Mutating a minibinder against ribosomal protein bL9

The target is large ribosomal subunit protein bL9 from Erysipelotrichia.

Target sequence: MRIILLQDVKGVGKKGQTVEVSDGYASNFLLPKRLAVIETSRSIEVLNKQIKDHKDALAEQKAKAEEIAKKLEAITLEFEAQVGADQKMFGSISTKQIEAELKNKYNIIIDKRRFVDKSPINSLGYSRLRLELFKGVEGIVNVHVIKKE

Starting binder sequence: GRQELVEAFLDQFGAYMKEQEEKIAEKYKAGDDDDDDQGLFLFMEDLLVSMEEFIEEFVKENNVSEENKELLELIAMVMVDEILRKQKELRQQ

The predicted pose of the binder on its target:
Amino acid sequence: MRIILLQDVKGVGKKGQTVEVSDGYASNFLLPKRLAVIETSRSIEVLNKQIKDHKDALAEQKAKAEEIAKKLEAITLEFEAQVGADQKMFGSISTKQIEAELKNKYNIIIDKRRFVDKSPINSLGYSRLRLELFKGVEGIVNVHVIKKE
Amino acid sequence: GRQELVEAFLDQFGAYMKEQEEKIAEKYKAGDDDDDDQGLFLFMEDLLVSMEEFIEEFVKENNVSEENKELLELIAMVMVDEILRKQKELRQQ
């Protein structure tokens, strides 16, 4: 069996080297321990399909993220907040609340961990919250916090 | 030669992916309210994009042939699968 070493293996060869080893040694030791990879036409064909499937899935997720970014441009989330005598908010609007509102009202599913700034909104008025919907794809969530009467 | 190319890739990709693994794991660390399955999916997504970006840059900088590019992609997938397996195990504890 021809294999390519991913690290130095004593008695076998050096990192990056192609070597011929017994099938049993490869299948029972080198391959399960991630010390080598097989270089055969069949193994390359199988992994090329897996690579293609991953690339297609990533392209699909990116396209979905770009669509969500466009939908967000037309949306302003409204929240009501109580204020004290000094006009400061009691509490805050968290990214968890924003995540839930987008899901419940607009059926837009995002993950709060993708917000660039995860700090809660603690003041009345408009905010533009940046998030990374997919690596390299930016979205903006527009939020308007108004005084609860 | 091919051996030197593969050795350079293993060293540089290994260091890069270790850094990316740590950064992405921290970004998608589950809190009490977080969906752990979604965190794993986002981790995998960002990690795969990082792998592809590195390979494209490495291929360009080293004038890698198409045949050798396919070999590097094979090696990268084996290494990334190990990272993903470890991440899945950590999130199931």
């Amino acid at each position: 069996m021809r294999i390519i070493l991913l690290q130095d293996v004593k008695g076998v060869g050096k990192k990056g080297q192609t070597v011929e080893v017994s099938d049993g040694y490869a299948s029972n030791f080198l391959l399960p321990k991630r010390l080598a990879v097989i270089e055969t036409s069949r193994s390359i064909e199988v992994l090329n399909k897996q690579i293609k499937d991953h690339k297609d899935a990533l392209a699909e997720q990116k396209a979905k993220a770009e669509e969500i970014a466009k939908k967000l441009e037309a949306i302003t989330l409204e929240f009501e907040a109580q204020v004290g005598a000094d006009q400061k908010m009691f509490g805050s609007i968290s990214t968890k609340q924003i995540e839930a509102e987008l899901k419940n009202k607009y059926n837009i599913i995002i993950d709060k961990r993708r917000f660039v700034d995860k700090s809660p909104i603690n003041s009345l008025g408009y905010s533009r919250l940046r998030l990374e919907l997919f690596k390299g794809v930016e979205g903006i969530v527009n939020v308007h916090v108004i005084k609860k009467e | 030669g091919r051996q030197e190319l593969v050795e350079a890739f293993l060293d540089q990709f290994g260091a890069y992916m270790k850094e990316q693994e740590e950064k992405i794991a921290e970004k998608y660390k589950a809190g009490d309210d977080d969906d752990d399955d979604q965190g794993l999916f986002l981790f995998m997504e960002d990690l795969l994009v990082s792998m592809e970006e590195f390979i494209e840059e490495f291929v360009k900088e080293n004038n890698v042939s198409e045949e050798n590019k396919e070999l590097l992609e094979l090696i990268a997938m084996v290494m990334v699968d190990e990272i993903l397996r470890k991440q899945k195990e950590l999130r199931q504890q």

All structures and binding changes here are computed predictions, not laboratory measurements.

The first variant makes D35E and D46T in the starting binder, the initial incumbent. Loop residue D35 has a backbone hydrogen bond to target R113, and D46 in helix 2 forms a salt bridge with target R114, close to the like-charged E132. After these mutations, the predicted affinity is much lower. Neither new residue holds a steady contact, and binder Y28 loses its hydrogen bond to target R114. A poorer hold on the two arginines is a plausible cause.

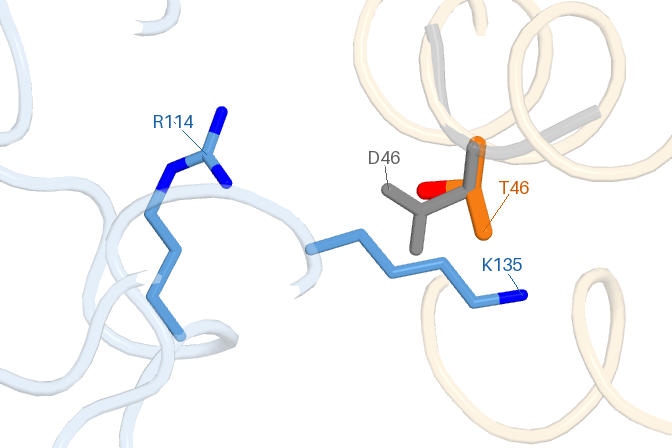
D46T beside target R114 and K135, with the old side chain gray, the new one orange and target residues blue. Throughout, dashed lines are the polar contacts of just the one model drawn; the discussion ignores those that don't recur across predictions.

Next come R2A and E70A. R2 in helix 1 pairs with target E39, while E70 in helix 3 only grazes target I44 and N48. The prediction places this variant level with the incumbent, which stays. Neither alanine engages the target, suggesting that the salt bridge near the binder's terminus is dispensable.

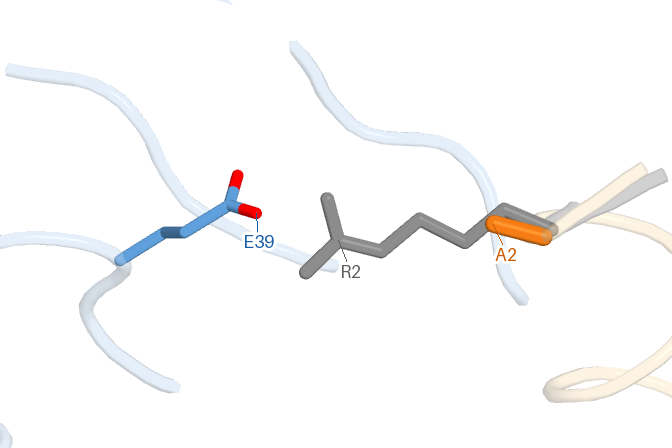
R2A beside target E39.

A30F changes a loop residue that brushes target R113, and E45L replaces a helix 2 glutamate that lies against target Q61 and F134 and pairs with R114. The modelled grip on the target loosens. F30 finds no stable partner and L45 keeps only Q61. Leucine cannot form the salt bridge, which may contribute to the loss.

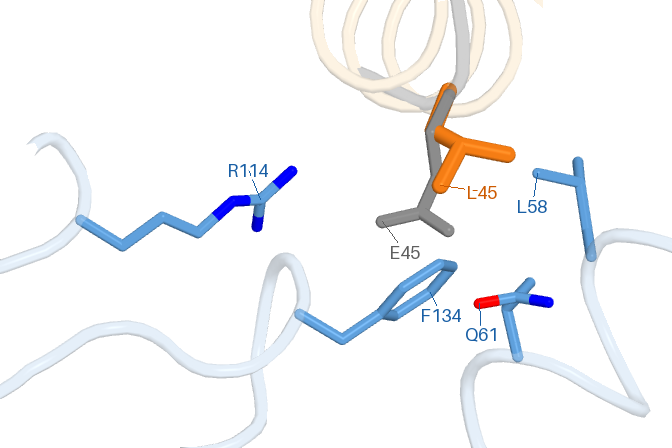
E45L with target L58, Q61, R114 and F134.

G39E in helix 2 is combined with M77H in helix 3. G39 hardly reaches target R113, whereas M77 rests on target I51 and H54. The pair is predicted to be strongly unfavorable. Binder E39 stays at the margin and H77 retains only I51. A polar ring may fit this surface less well than flexible methionine, though the two mutations are not separated.

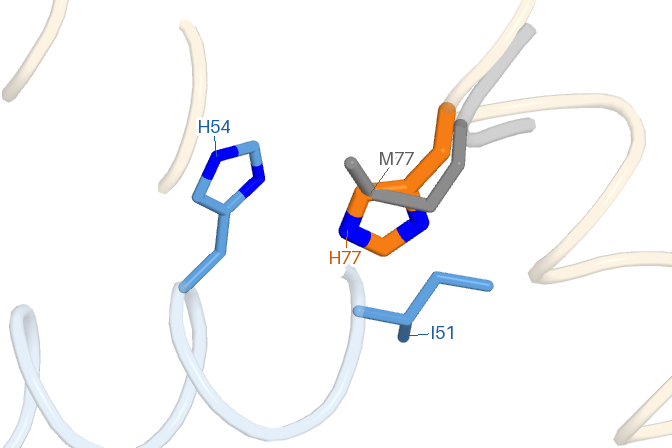
M77H with target I51 and H54.

D46E and V49E both alter helix 2, where D46 pairs with target R114 and V49 nestles against target L58, F134 and K135. Our model suggests that they greatly hinder recognition of the target. E46 has no lasting contact, and E49 trades the valine's packing for a salt bridge to K135. A charge is probably a poor substitute on this largely nonpolar patch.

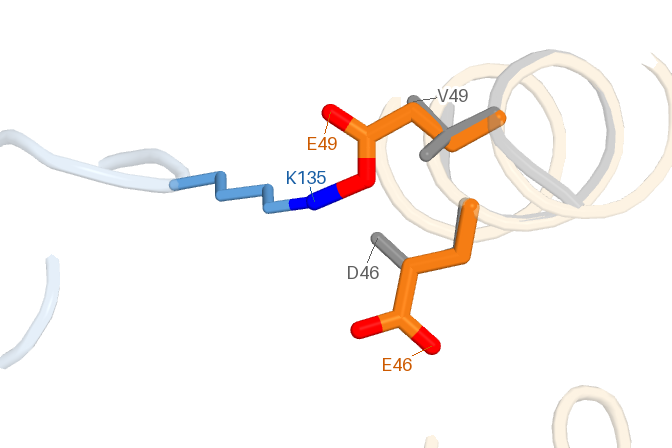
V49E and D46E near target K135, with the old binder laid onto the new pose.

Also in helix 2, Q38S and L48N replace a glutamine touching target D111 and a leucine touching target H54 and L58. With both in place, the computed affinity is lower. S38 hydrogen bonds to target D111 and R113, and N48 keeps the leucine's neighbors, but binder V49 leaves L58 and binder M77 leaves H54. The new polar bonds apparently do not repay the disturbed packing.

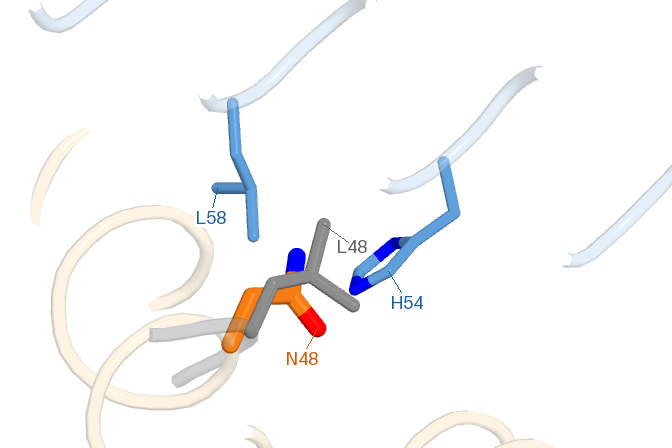
L48N with target H54 and L58.

E45T and V49T put threonines where E45 meets target Q61, R114 and F134 and V49 meets target L58, F134 and K135. The calculation puts this variant below the incumbent. T45 keeps only F134 and T49 only K135, so these short polar side chains seem to cover too little of the patch.

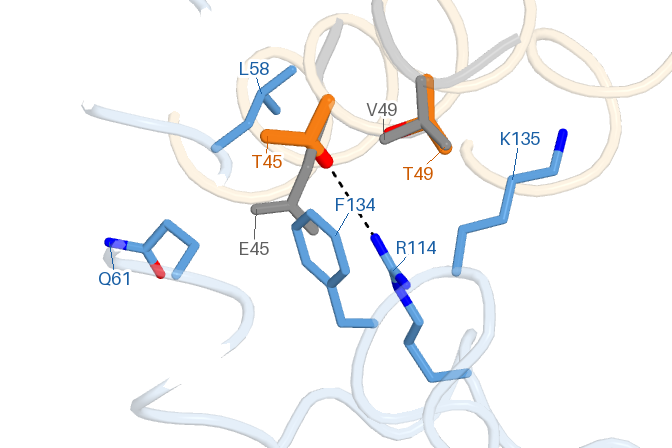
E45T and V49T with target L58, Q61, R114, F134 and K135.

L42F enlarges a helix 2 residue lying against target D111, and D46E lengthens the acid paired with target R114. The predicted grip slackens. F42 reaches both D111 and R114, and this time E46 keeps the salt bridge, so the local contacts do not explain the result. Losses elsewhere, including the salt bridge from binder D33 to target K96, may matter.

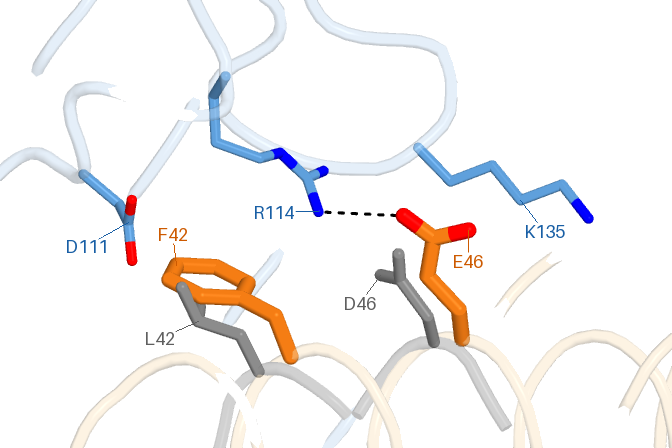
D46E and L42F with target D111, R114 and K135.

Q3S shortens a helix 1 residue resting on target G16 and Q17, while E45W replaces the glutamate at target Q61, R114 and F134. The computed effect on binding is unfavorable. W45 spreads over target A57, L58, Q61 and F134, but the salt bridge is gone, binder V49 loses L58, and S3 makes only glancing contact. The tryptophan may partly displace packing that was already there.

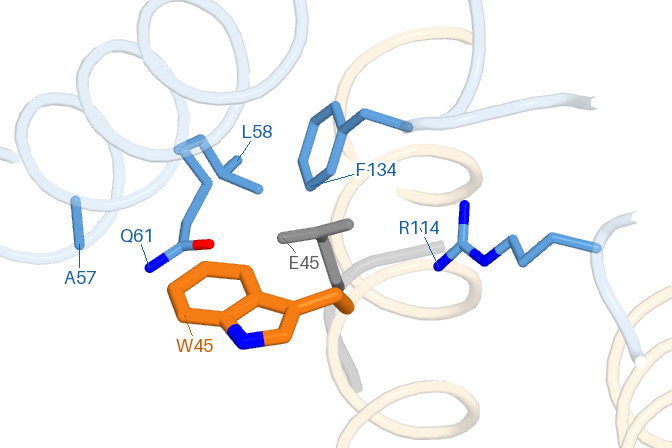
E45W with target A57, L58, Q61, R114 and F134.

Y28F comes with G31D. Y28 in helix 1 lies against target R113 and R114 and hydrogen bonds to both, while G31 in the loop has no steady contact. Our model suggests that the pair enhances recognition, and this variant becomes the incumbent. F28 keeps the packing and the backbone bond to R113, giving up the bond to R114. D31 forms a salt bridge with target K112, and binder D34 gains one with R113. Better charge pairing with this basic stretch is a likely reason, although neither mutation is tested alone.

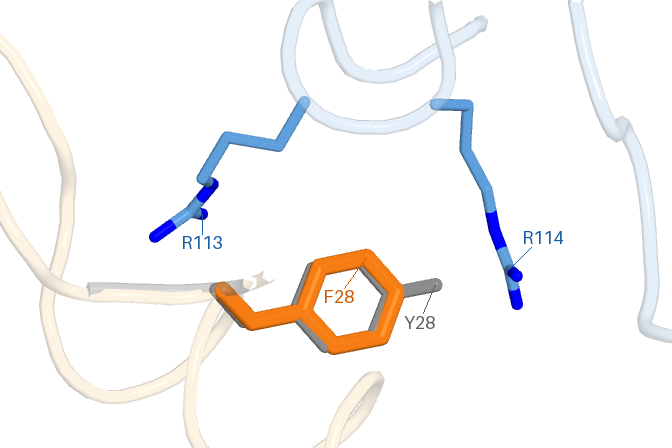
Y28F with target R113 and R114.

On that background, D46Q neutralizes the acid that pairs with target R114 and touches K135, and E82D shortens a helix 3 residue lying against target R34. After the two mutations, the expected affinity is lower. D82 still touches R34, but Q46 merely skims target E132 and K135, and binder F28 comes away from R114. Reduced contact with that arginine may be responsible.

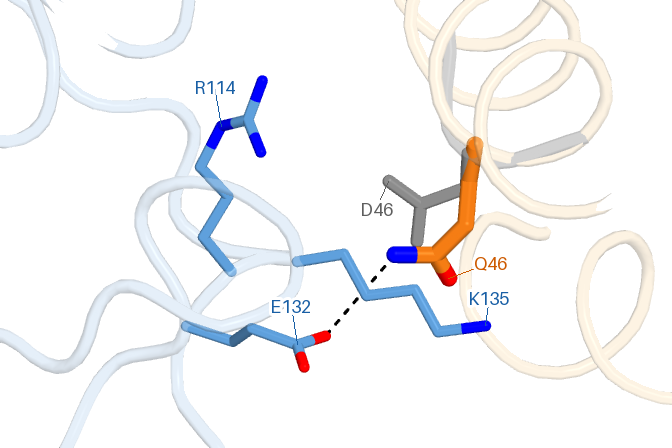
D46Q with target R114, E132 and K135.

D34Y and E52F exchange two acids for aromatics. Loop residue D34 forms salt bridges with target K112 and R113, and E52 in helix 2 scarcely meets target K55 and L58. The prediction ranks this variant above the incumbent, so both mutations are carried forward. Y34 lies against K112 and R113, while F52 covers target I51, H54, K55 and L58. Binder E70 and L71 also gain contacts. Burying more of the target helix under a nonpolar ring plausibly helps, but the tyrosine may share the credit.

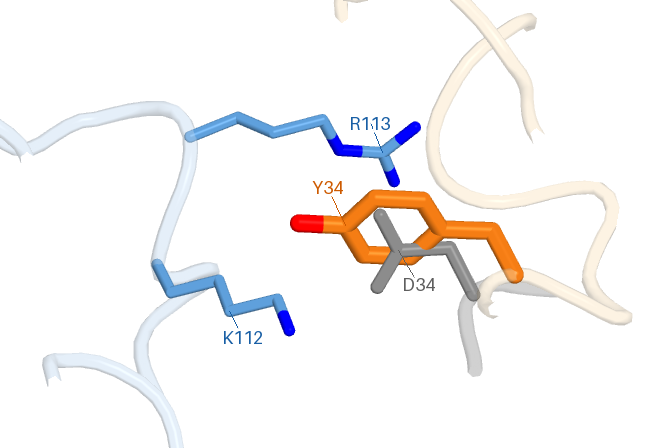
D34Y with target K112 and R113.

E45S and S50D follow in helix 2. E45 now touches target L58, Q61 and F134 and pairs with R114, while S50 only brushes target K135. The modelled grip neither tightens nor loosens, and the incumbent stays. S45 hydrogen bonds to Q61 and D50 forms a salt bridge with K135. These gains may offset what the glutamate supplied.

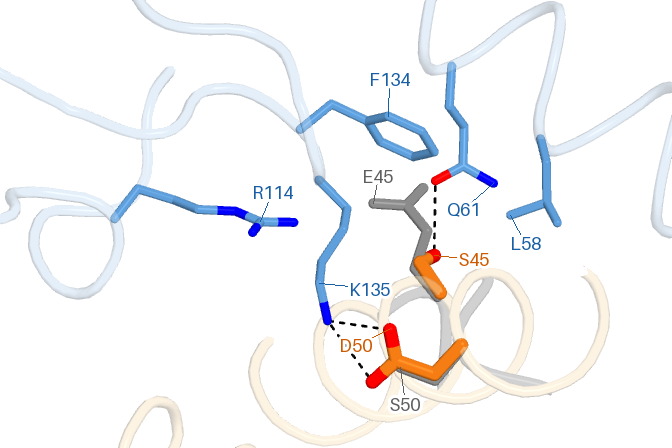
E45S and S50D with target L58, Q61, R114, F134 and K135.

D46S removes the acid between target R114 and E132, and S50N extends the serine at the edge of target K135. The pair has essentially no predicted effect and is not kept. S46 makes no steady contact, but N50 hydrogen bonds to K135 and binder E53 regains a salt bridge to it. The bridge from position 46 thus appears replaceable here, perhaps because the K135 contacts compensate.

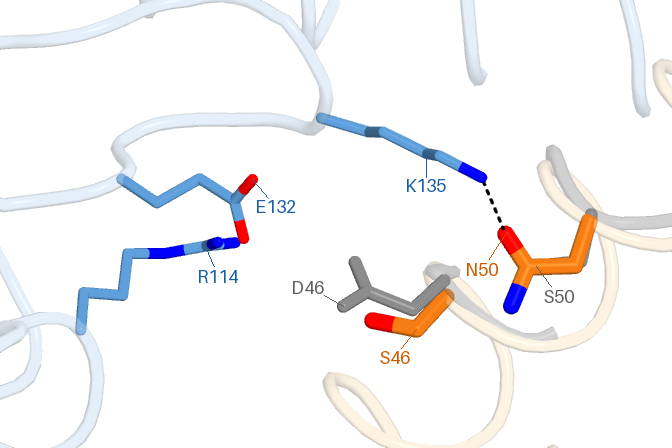
D46S and S50N with target R114, E132 and K135.

Q3E changes the residue on target G16 and Q17, and M77L the one on target L47, I51 and H54. Our model suggests that recognition is about the same, leaving the incumbent in place. E3 adds a hydrogen bond to the backbone of target T18, and L77 keeps L47 and I51. Leucine seems to preserve enough of methionine's nonpolar contact.

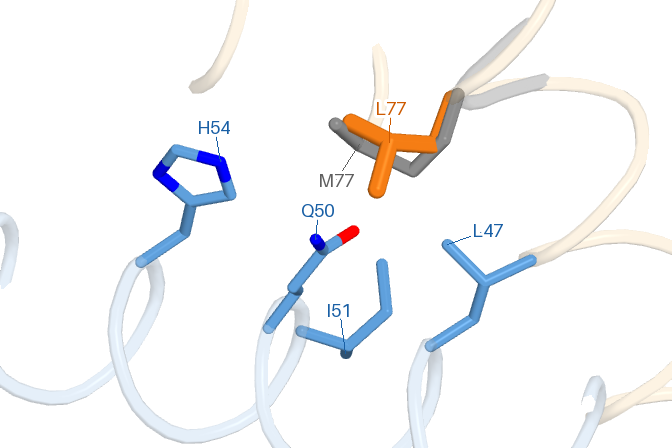
M77L with target L47, Q50, I51 and H54.

Q3E, again at target G16 and Q17, is now paired with G14A, at a helix 1 position with no regular target contact. Afterward the predicted affinity is about unchanged, and neither mutation is adopted. E3 repeats its bond to target T18, while A14 stays out of contact. That bond appears to add little, possibly because water satisfies the same groups.

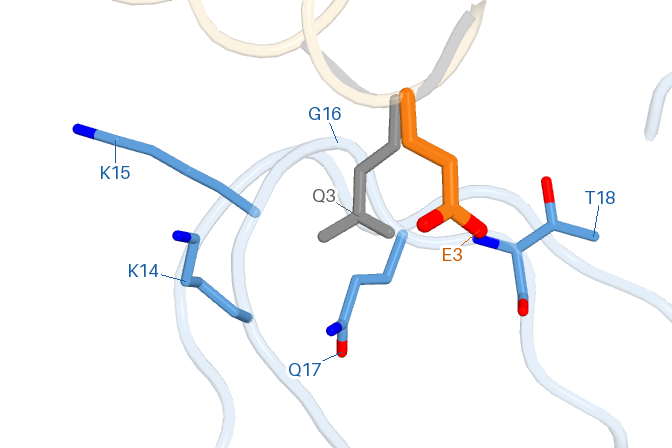
Q3E with target K14, K15, G16, Q17 and T18.

F28Y restores tyrosine against target R113 and R114, and V49P replaces the valine against target L58, F134 and K135. The calculation places this variant far below the incumbent. Y28 recovers its hydrogen bond to R114 and P49 keeps the valine's partners, so these contacts do not account for the drop. Proline lacks a backbone NH and may distort helix 2, which could explain distant losses such as the salt bridge from binder E82 to target R34.

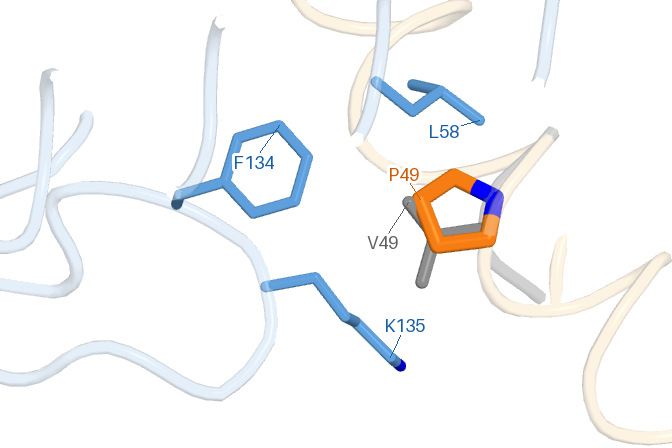
V49P with target L58, F134 and K135.

E45S is combined with M77L. E45 contacts target L58, Q61, R114 and F134, and M77 contacts target L47, I51 and H54. The predicted grip holds about steady, and the incumbent is retained. S45 again hydrogen bonds to Q61, which binder F41 also touches, and L77 sits on I51 and H54. Both substitutions look tolerable, as they did with other partners.

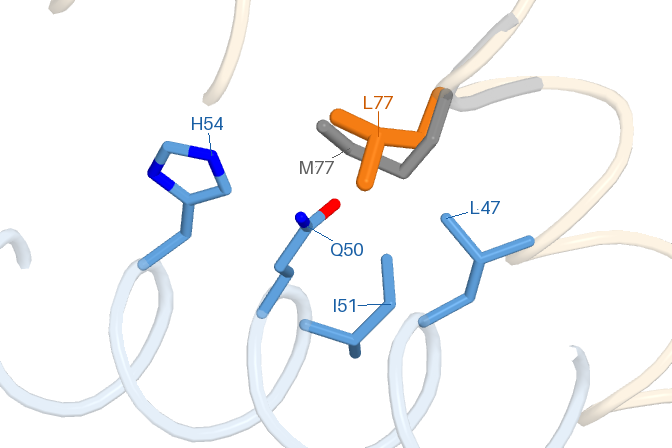
M77L shown against target L47, Q50, I51 and H54.

The best design overall carries Y28F, G31D, D34Y and E52F. It is predicted to bind far better than the starting binder, and its interface is modelled with confidence.

Final binder sequence: GRQELVEAFLDQFGAYMKEQEEKIAEKFKADDDYDDDQGLFLFMEDLLVSMFEFIEEFVKENNVSEENKELLELIAMVMVDEILRKQKELRQQ

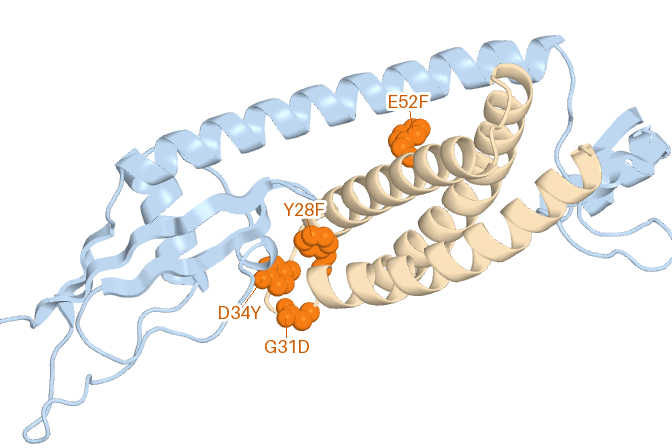
The final complex, with the target pale blue, the binder pale orange and side chains that differ from the start as orange spheres.

The predictions favor a binder that covers target L47, I51, H54, L58 and F134 with nonpolar side chains: leucine at binder position 48, valine at 49, phenylalanine at 52, and methionine or leucine at 77. Against the target's basic K112, R113 and R114, they favor aromatics at binder positions 28 and 34 with acids nearby. The gains came in pairs, so individual credit is uncertain, and the salt bridge from binder D31 does not persist in the final model. Binder L10, L71, L74, I75 and V78 supply further nonpolar contact around target I4, L6 and V37, but were never varied.

Binder E45 and D46 are reasonable defaults opposite target R114. Serine is tolerated at either position in the later background, where other polar contacts form, while every variant with a different replacement fares worse. The predictions also argue against polar residues at binder positions 48 and 49, histidine at 77 and proline in the middle of helix 2, each seen only alongside a second mutation. They give little reason to trade established packing for an extra hydrogen bond or salt bridge.